# Substitutions in a minibinder against a carrier domain

A methionine projecting from a helix of the target, met by aromatic rings of the binder, distinguished this site. The target was a carrier domain-containing protein from Eubacteriales Family XIII. Incertae Sedis, and the starting design was a helical minibinder of 73 residues. All structures and binding outcomes below were computed, and none was measured.

Target sequence: MTHEEVFQYLLKTVHNCMPDLDVSRFDRDTRFVDTNIDSMGFMLILSKIEGNTGVHVPETEWPGIQTFGEAADAIARHMES

Starting design: SEEGELEFELTEEEIEEFKELYLELREYLRGDDNNEEEFRELVRKFYEIMKSFKIDDREDFFAAIIEILRRLQ

Predicted structure:
């Protein structure tokens, strides 16, 4: 998947995990802390992606992931490995 | 007490509960038996345990996860 395809997949996953959250205005620069997605929500989203795709983003990388674009890029990089 | 006195330490019992729940969540998401209601209940349990352990900000949450994984090795 391209990084853009991963970003769209991430938004879809977020919506599926949190149906009341409107992701239609999120872009790559949207910060998680500026949304209703708390740290547990962040963990659950990455865990769901791992369950669906087999891609694991190491937990030590999580503190450095602040935006949806950064999360998508991290996922995409680990798909390419 | 939140003003720099947070030690980010969990008791051994808290670590084990958190570890078991974290591993259960990952295993559940990897499995073929994806019941949405069971998933939501597991998420709710995890959130309640986080609150009871006073892990309520992003930095503390990630530090707890990383520390637990470090101890597993």
């Amino acid at each position: 998947m391209t990084h853009e395809e991963v970003f769209q997949y991430l938004l879809k996953t977020v919506h599926n995990c949190m149906p009341d959250l409107d992701v239609s205005r999120f872009d790559r620069d949207t910060r998680f802390v500026d949304t209703n997605i708390d740290s547990m929500g962040f963990m659950l989203i990455l865990s769901k992606i791992e369950g669906n795709t087999g891609v694991h983003v190491p937990e030590t990388e999580w503190p450095g992931i602040q935006t949806f674009g950064e999360a998508a890029d991290a996922i995409a990089r680990h798909m390419e490995s | 007490s939140e003003e720099g006195e947070l030690e980010f330490e969990l008791t051994e019992e808290e670590i084990e509960e958190f570890k078991e729940l974290y591993l259960e969540l990952r295993e559940y998401l990897r499995g073929d038996d994806n019941n949405e209601e069971e998933f939501r209940e597991l998420v709710r349990k995890f959130y309640e345990i986080m609150k009871s352990f006073k892990i309520d900000d992003r930095e503390d949450f990630f530090a707890a996860i990383i520390e637990i994984l470090r101890r597993l090795q």

Binder helix 1 initially lay against target Met43, Leu44, Ser47, Glu50 and Glu59. Helix 2 covered target Met40, the projecting methionine, and helix 3 reached target Ser39, Phe42, Trp62 and Pro63. Each substitution was made in the incumbent, the best binder design up to that point, and judged against it.

## Arginine in place of Glu36

Glu36, on binder helix 2, had no steady contact with the target. The charge reversal to arginine was predicted to be tolerated but brought no gain, and the starting design stayed. The variant could not be positioned reliably, so its contacts were unknown.

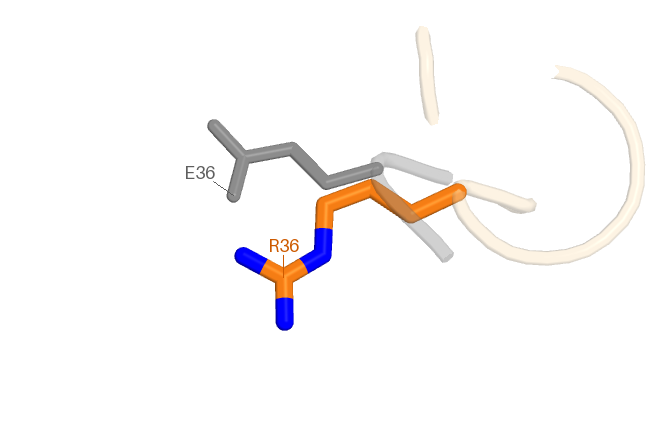
Arginine (orange) in place of Glu36 (gray), overlaid on the earlier pose, with no target residue (blue in close-ups) near enough to draw. Here and below, any dashes link polar atoms that lie close in one sampled model; some don't hold up in repeat predictions, and the text doesn't count them.

## Histidine in place of Tyr22

Tyr22 of helix 1 rested on target Met43 and hydrogen-bonded to target Glu59. With histidine there, the design ranked lower. Its pose was uncertain, but the shorter side chain may have been unable to reach both partners.

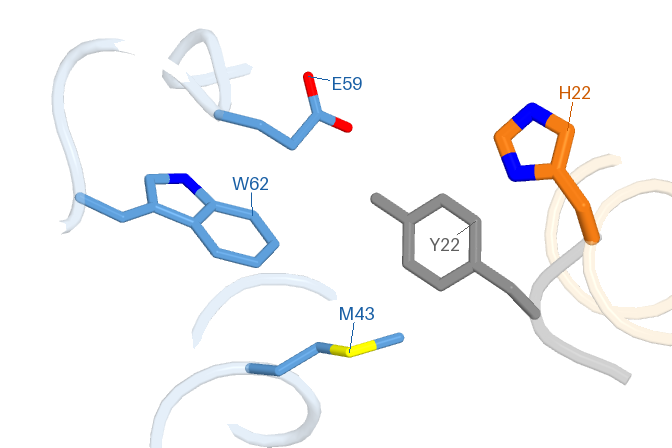
Histidine in place of Tyr22, with target Met43, Glu59 and Trp62.

## Leucine in place of Arg30

Arg30, also on helix 1, only grazed target Gly51. The leucine variant ranked about level with the incumbent and was not kept. Leucine found no lasting partner, suggesting a peripheral position.

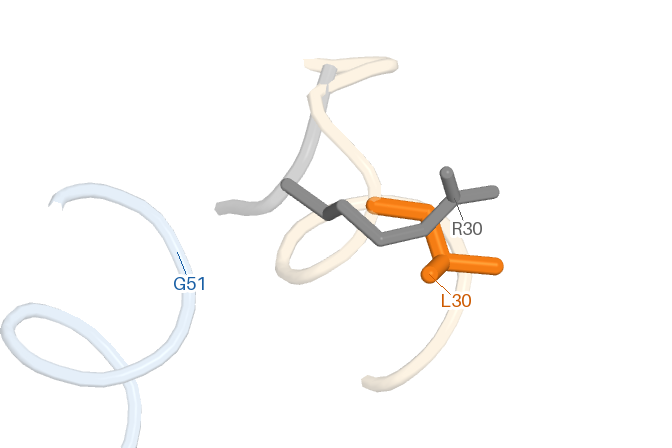
Leucine in place of Arg30, with target Gly51.

## Leucine in place of Phe62

Phe62 of helix 3 nestled among target Ser39, Phe42, Trp62 and Pro63. Leucine underperformed in silico. No dependable pose emerged, although a smaller, branched side chain would plausibly fill this aromatic patch less well.

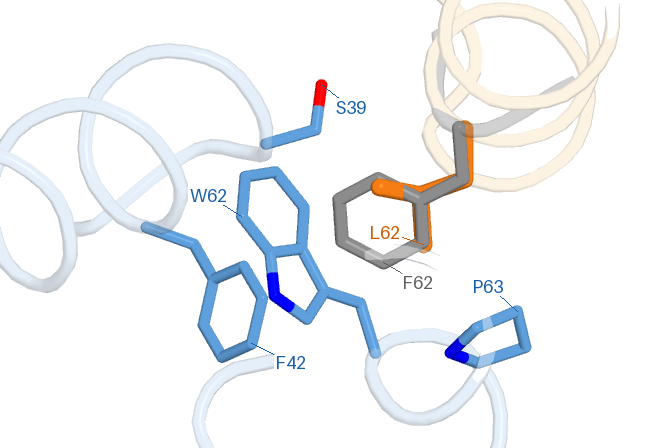
Leucine in place of Phe62, with target Ser39, Phe42, Trp62 and Pro63.

## Lysine in place of Arg58

Arg58 of helix 3 touched target Ser39 and hydrogen-bonded to the backbone of target Trp62 and Ile65. Predicted affinity decreased with lysine, and the binding geometry was unresolved. Since the charge was conserved, the position probably relied on the ability of arginine's guanidinium group to engage several carbonyls at once.

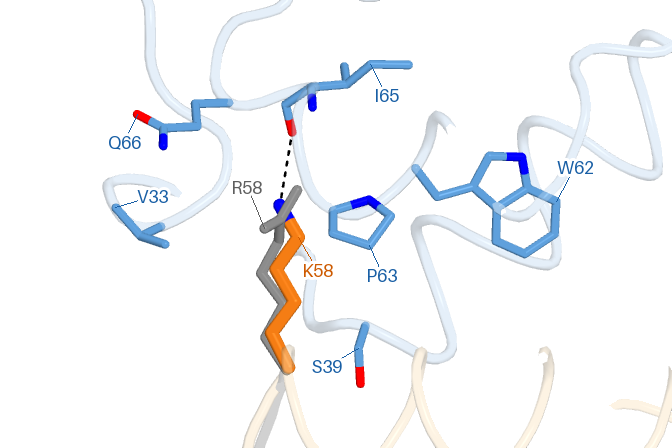
Lysine in place of Arg58, with target residues including Ser39, Trp62, Pro63 and Ile65.

## Isoleucine in place of Asp57

Asp57 sat in the loop before helix 3, without a consistent target partner. The isoleucine variant was inferior by the score and could not be placed with confidence. Contacts did not explain this, though aspartate may have stabilized the start of the helix.

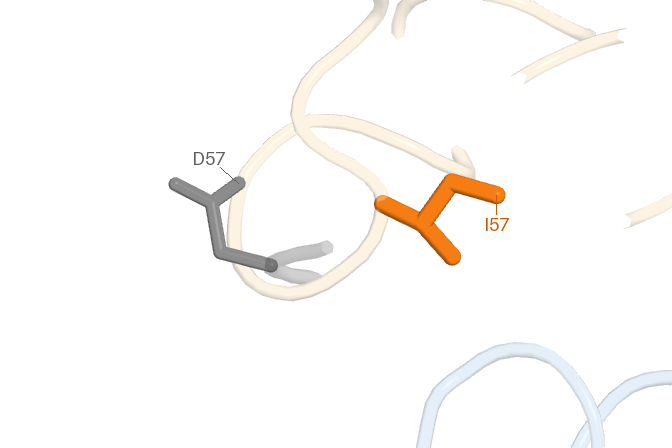
Isoleucine in place of Asp57, with no target residue near enough to draw.

## Lysine in place of Met50

Met50 of helix 2 made no persistent contact with the target. The lysine variant ranked far higher and became the incumbent. Lys50 formed a salt bridge with target Asp38 and lay along target Met40, so both its charged tip and its hydrocarbon stem probably helped. Elsewhere, binder Tyr28 and Phe39 engaged target Lys48, while binder Arg26 lost its salt bridge to target Glu59.

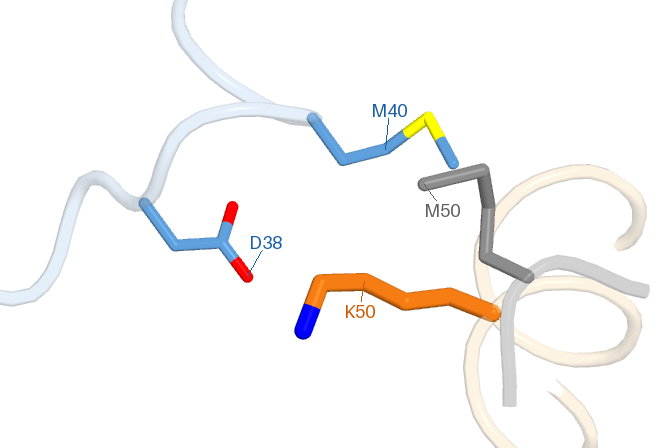
Lysine in place of Met50, with target Asp38 and Met40.

## Tyrosine in place of Phe39

Phe39 of helix 2 leaned on target Cys17, Leu44 and Lys48. Tyrosine was predicted to be damaging. It still touched target Lys48 and hydrogen-bonded to the backbone of target Leu44, but no longer packed against that leucine or the cysteine. The new bond apparently did not repay the lost nonpolar contact.

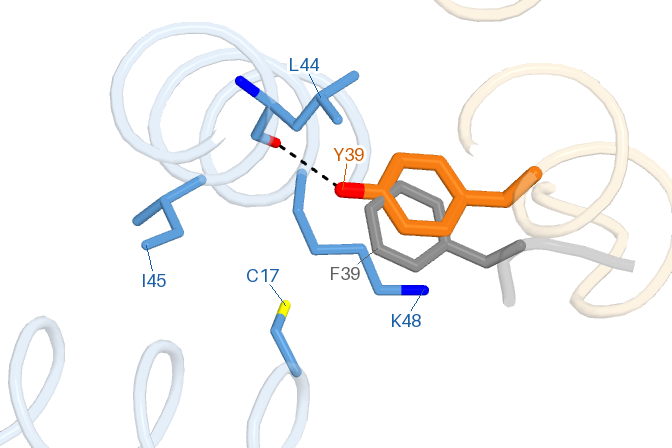
Tyrosine in place of Phe39, with target Cys17, Leu44, Ile45 and Lys48.

## Alanine in place of Leu25

Leu25 of helix 1 made only glancing contact with target Leu44 and Ser47. Predicted affinity decreased sharply with alanine, and no reliable pose was found. Such light contacts hardly accounted for the loss, so the leucine may also have supported the binder's own helical packing.

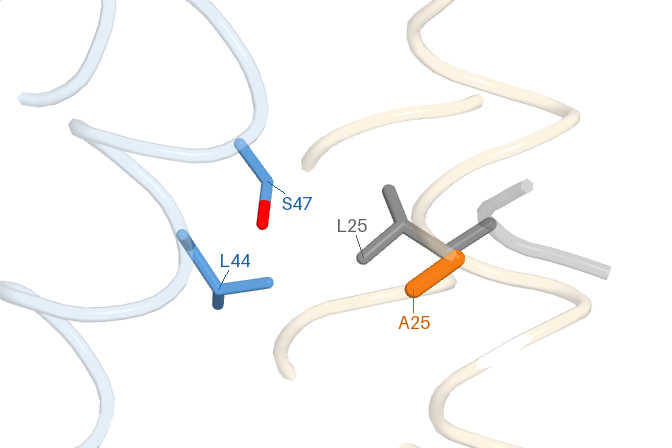
Alanine in place of Leu25, with target Leu44 and Ser47.

## Tryptophan in place of Lys50

Binder Lys50 paired with target Asp38 and rested against target Met40. The tryptophan variant ranked lower. It kept the methionine contact but lacked the salt bridge. Lysine had now surpassed both methionine and tryptophan, suggesting that positive charge mattered more here than hydrophobic bulk.

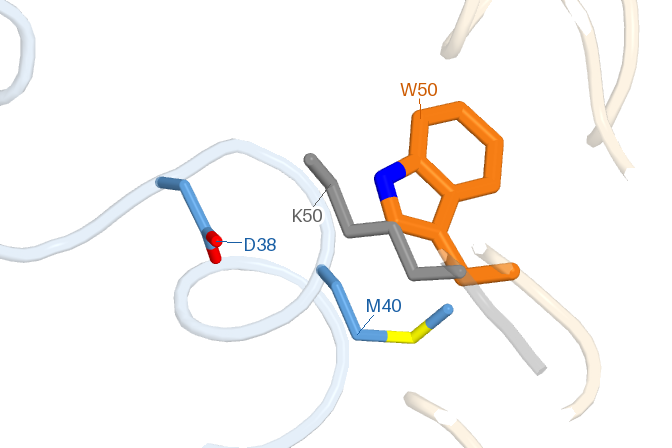
Tryptophan in place of Lys50, with target Asp38 and Met40.

## Methionine in place of Phe39

Binder Phe39, in contact with target Cys17, Leu44 and Lys48, was next exchanged for methionine. This variant underperformed by a wide margin in silico. Methionine merely brushed target Leu44, and binder Tyr28 and Tyr47 lost hydrogen bonds to the target. Together with the tyrosine result, this implied a preference for a rigid, wholly nonpolar ring.

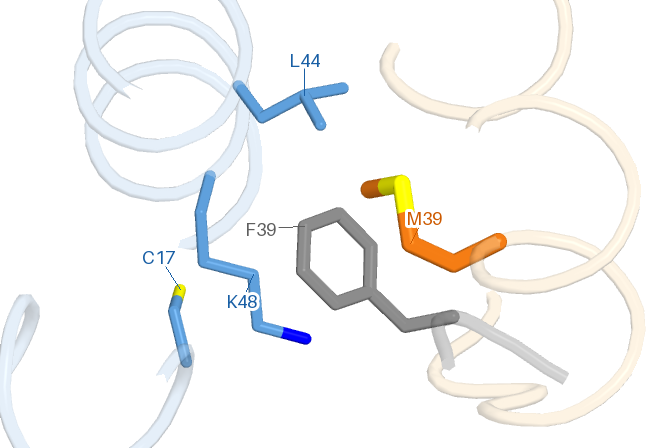
Methionine in place of Phe39, with target Cys17, Leu44 and Lys48.

## Histidine in place of Phe61

Phe61 of helix 3 covered target Ser39 and Met40. Histidine was inferior by the score. It scarcely reached the serine, and binder Arg58 lost its bonds to the backbone of target Pro63 and Ile65. A smaller, more polar ring was probably a poorer partner for the methionine.

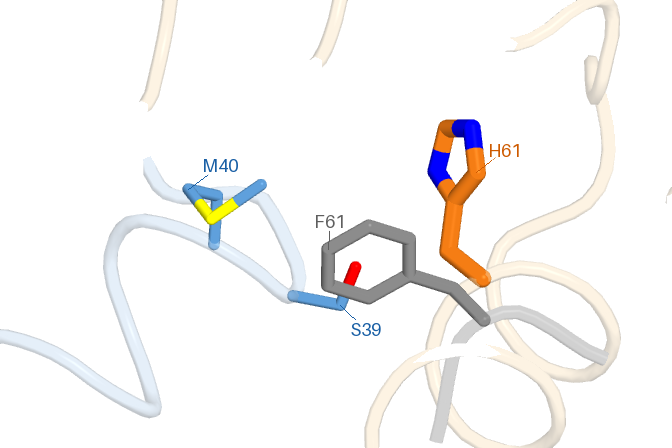
Histidine in place of Phe61, with target Ser39 and Met40.

## Methionine in place of Phe46

Phe46 of helix 2 spanned target Met40, Met43 and Leu44. Substituting methionine decreased predicted affinity. The new side chain retained both target methionines but lost the leucine, suggesting that a broad ring covered this hydrophobic stretch better than a flexible chain.

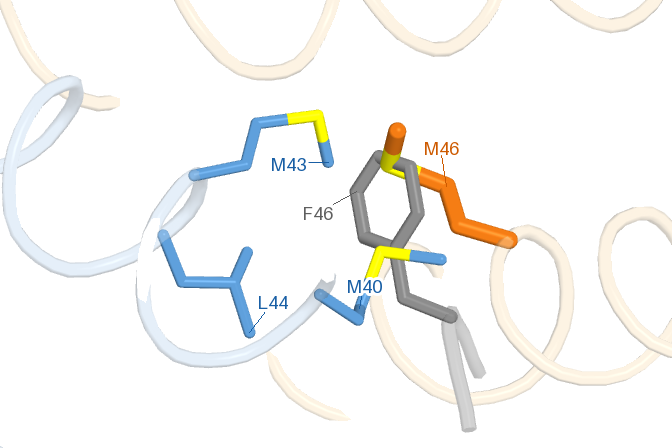
Methionine in place of Phe46, with target Met40, Met43 and Leu44.

## Phenylalanine in place of Tyr47

Tyr47 of helix 2 lay against target Asp38 and Met40, hydrogen-bonding to that aspartate and to the backbone of target Gly41. The phenylalanine variant ranked lower. Only the methionine contact remained, which pointed to the hydroxyl as a useful polar anchor.

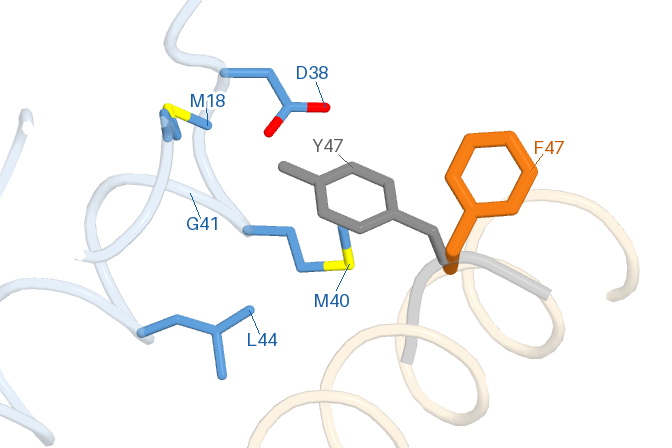
Phenylalanine in place of Tyr47, with target Met18, Asp38, Met40, Gly41 and Leu44.

## Alanine in place of Leu29

Leu29 of helix 1 sat against target Ser47 and Gly51. Alanine was predicted to be strongly advantageous and was carried forward with Lys50. Ala29 touched target Ser47 and Glu50, while binder Tyr22 gained contact with target Met43 and binder Leu25 settled onto target Met43 and Leu44. The smaller side chain probably let helix 1 fit more closely.

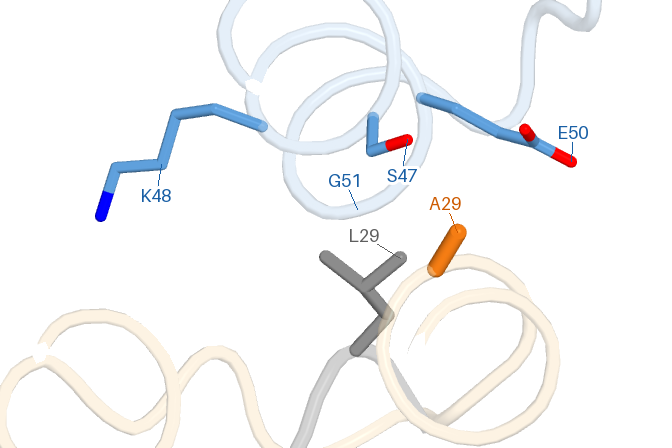
Alanine in place of Leu29, with target Ser47, Lys48, Glu50 and Gly51.

## Asparagine in place of Ala29

Binder Ala29 fitted against target Ser47 and Glu50. With asparagine, the design ranked far lower. The new residue kept only the serine contact, and binder Tyr47 parted from target Leu44. As both leucine and asparagine trailed alanine, space seemed limited, and confining a polar amide may have added a further cost.

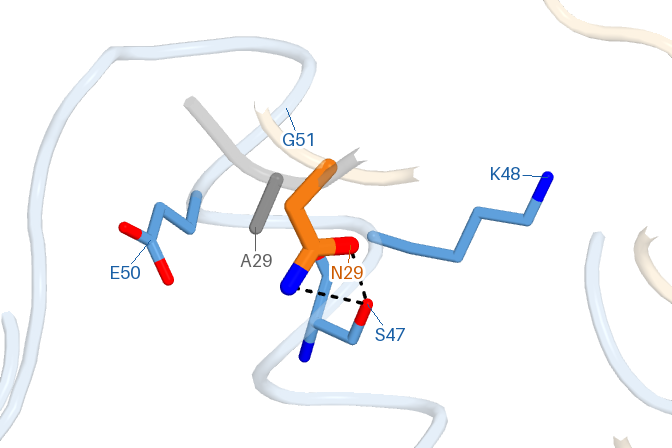
Asparagine in place of Ala29, with target Ser47, Lys48, Glu50 and Gly51.

## Alanine in place of Ile66

Ile66 of helix 3 had initially touched target Glu59, Thr60 and Pro63, but had no stable partner in the incumbent. The alanine variant outperformed that design in silico and replaced it. Ala66 also made no steady contact, although binder Tyr28 regained its hydrogen bond to target Lys48. Local contacts did not explain the gain, which may have been indirect.

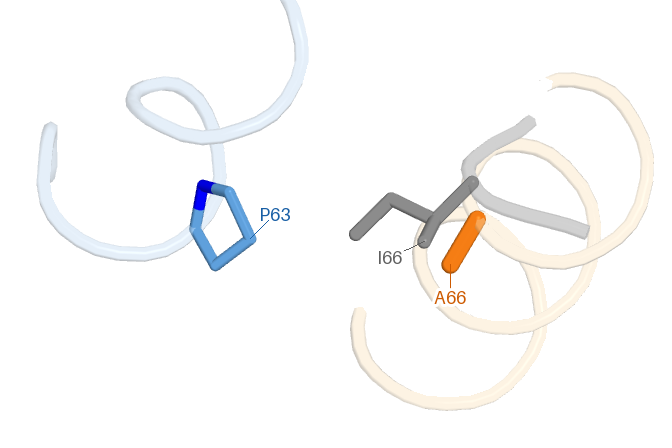
Alanine in place of Ile66, with target Pro63.

## Arginine in place of Leu69

Leu69 of helix 3 rested on target Glu59. Arginine was far inferior by the score and was not kept. It formed salt bridges with target Glu50 and Glu59, hydrogen-bonded to target His56 and touched target Trp62. However, the pose shifted, separating binder Tyr22 from target Glu59 and breaking the salt bridge from binder Arg26 to target Glu50. The arginine probably competed for partners that already held helix 1.

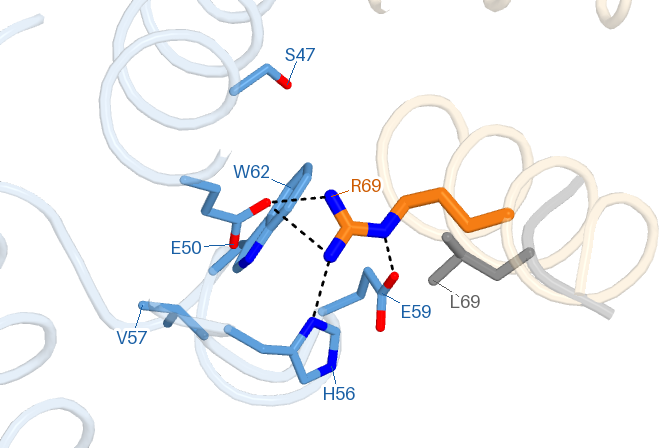
Arginine in place of Leu69, with the earlier binder overlaid on the new pose and target residues including Glu50, His56, Glu59 and Trp62.

## The design with Ala29, Lys50 and Ala66

The best design overall carried alanine in place of Leu29, lysine in place of Met50 and alanine in place of Ile66. It ranked far higher than the starting design, and its interface was predicted with confidence.

Final design: SEEGELEFELTEEEIEEFKELYLELREYARGDDNNEEEFRELVRKFYEIKKSFKIDDREDFFAAIAEILRRLQ

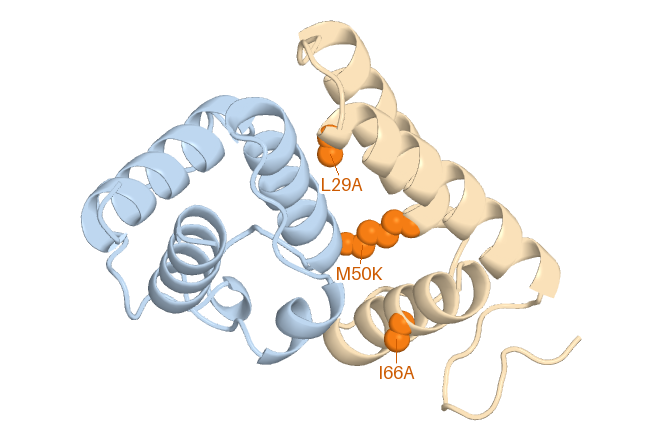
The final complex, with the target pale blue, the binder pale orange and the side chains that differ from the start as orange spheres.

The predictions favored a largely aromatic binder face over the target's hydrophobic surface. Binder Phe46 and Phe61 covered target Met40 and Met43, binder Phe39 met target Cys17 and Leu44, and binder Phe62 lay on target Phe42, Trp62 and Pro63. Helix 1 fared best with leucine at position 25 and a small alanine at 29, and alanine was also preferred to isoleucine at binder position 66.

Around this core, the predictions favored specific polar groups: binder Lys50 and the Tyr47 hydroxyl at target Asp38, binder Tyr22 at target Glu59, and binder Arg58 at the backbone of target Trp62, Pro63 and Ile65. The final model also paired binder Arg26 with target Glu50, and binder Tyr28 and Glu36 with target Lys48, although no variant isolated the value of those pairings.

The changes to avoid, by these predictions, were shrinking the core hydrophobic residues or making them more polar, shortening the polar anchors, putting bulk at binder position 29 and replacing the loop's Asp57 with isoleucine. Added salt bridges were also disfavored where, as at binder position 69, they came at the expense of existing contacts.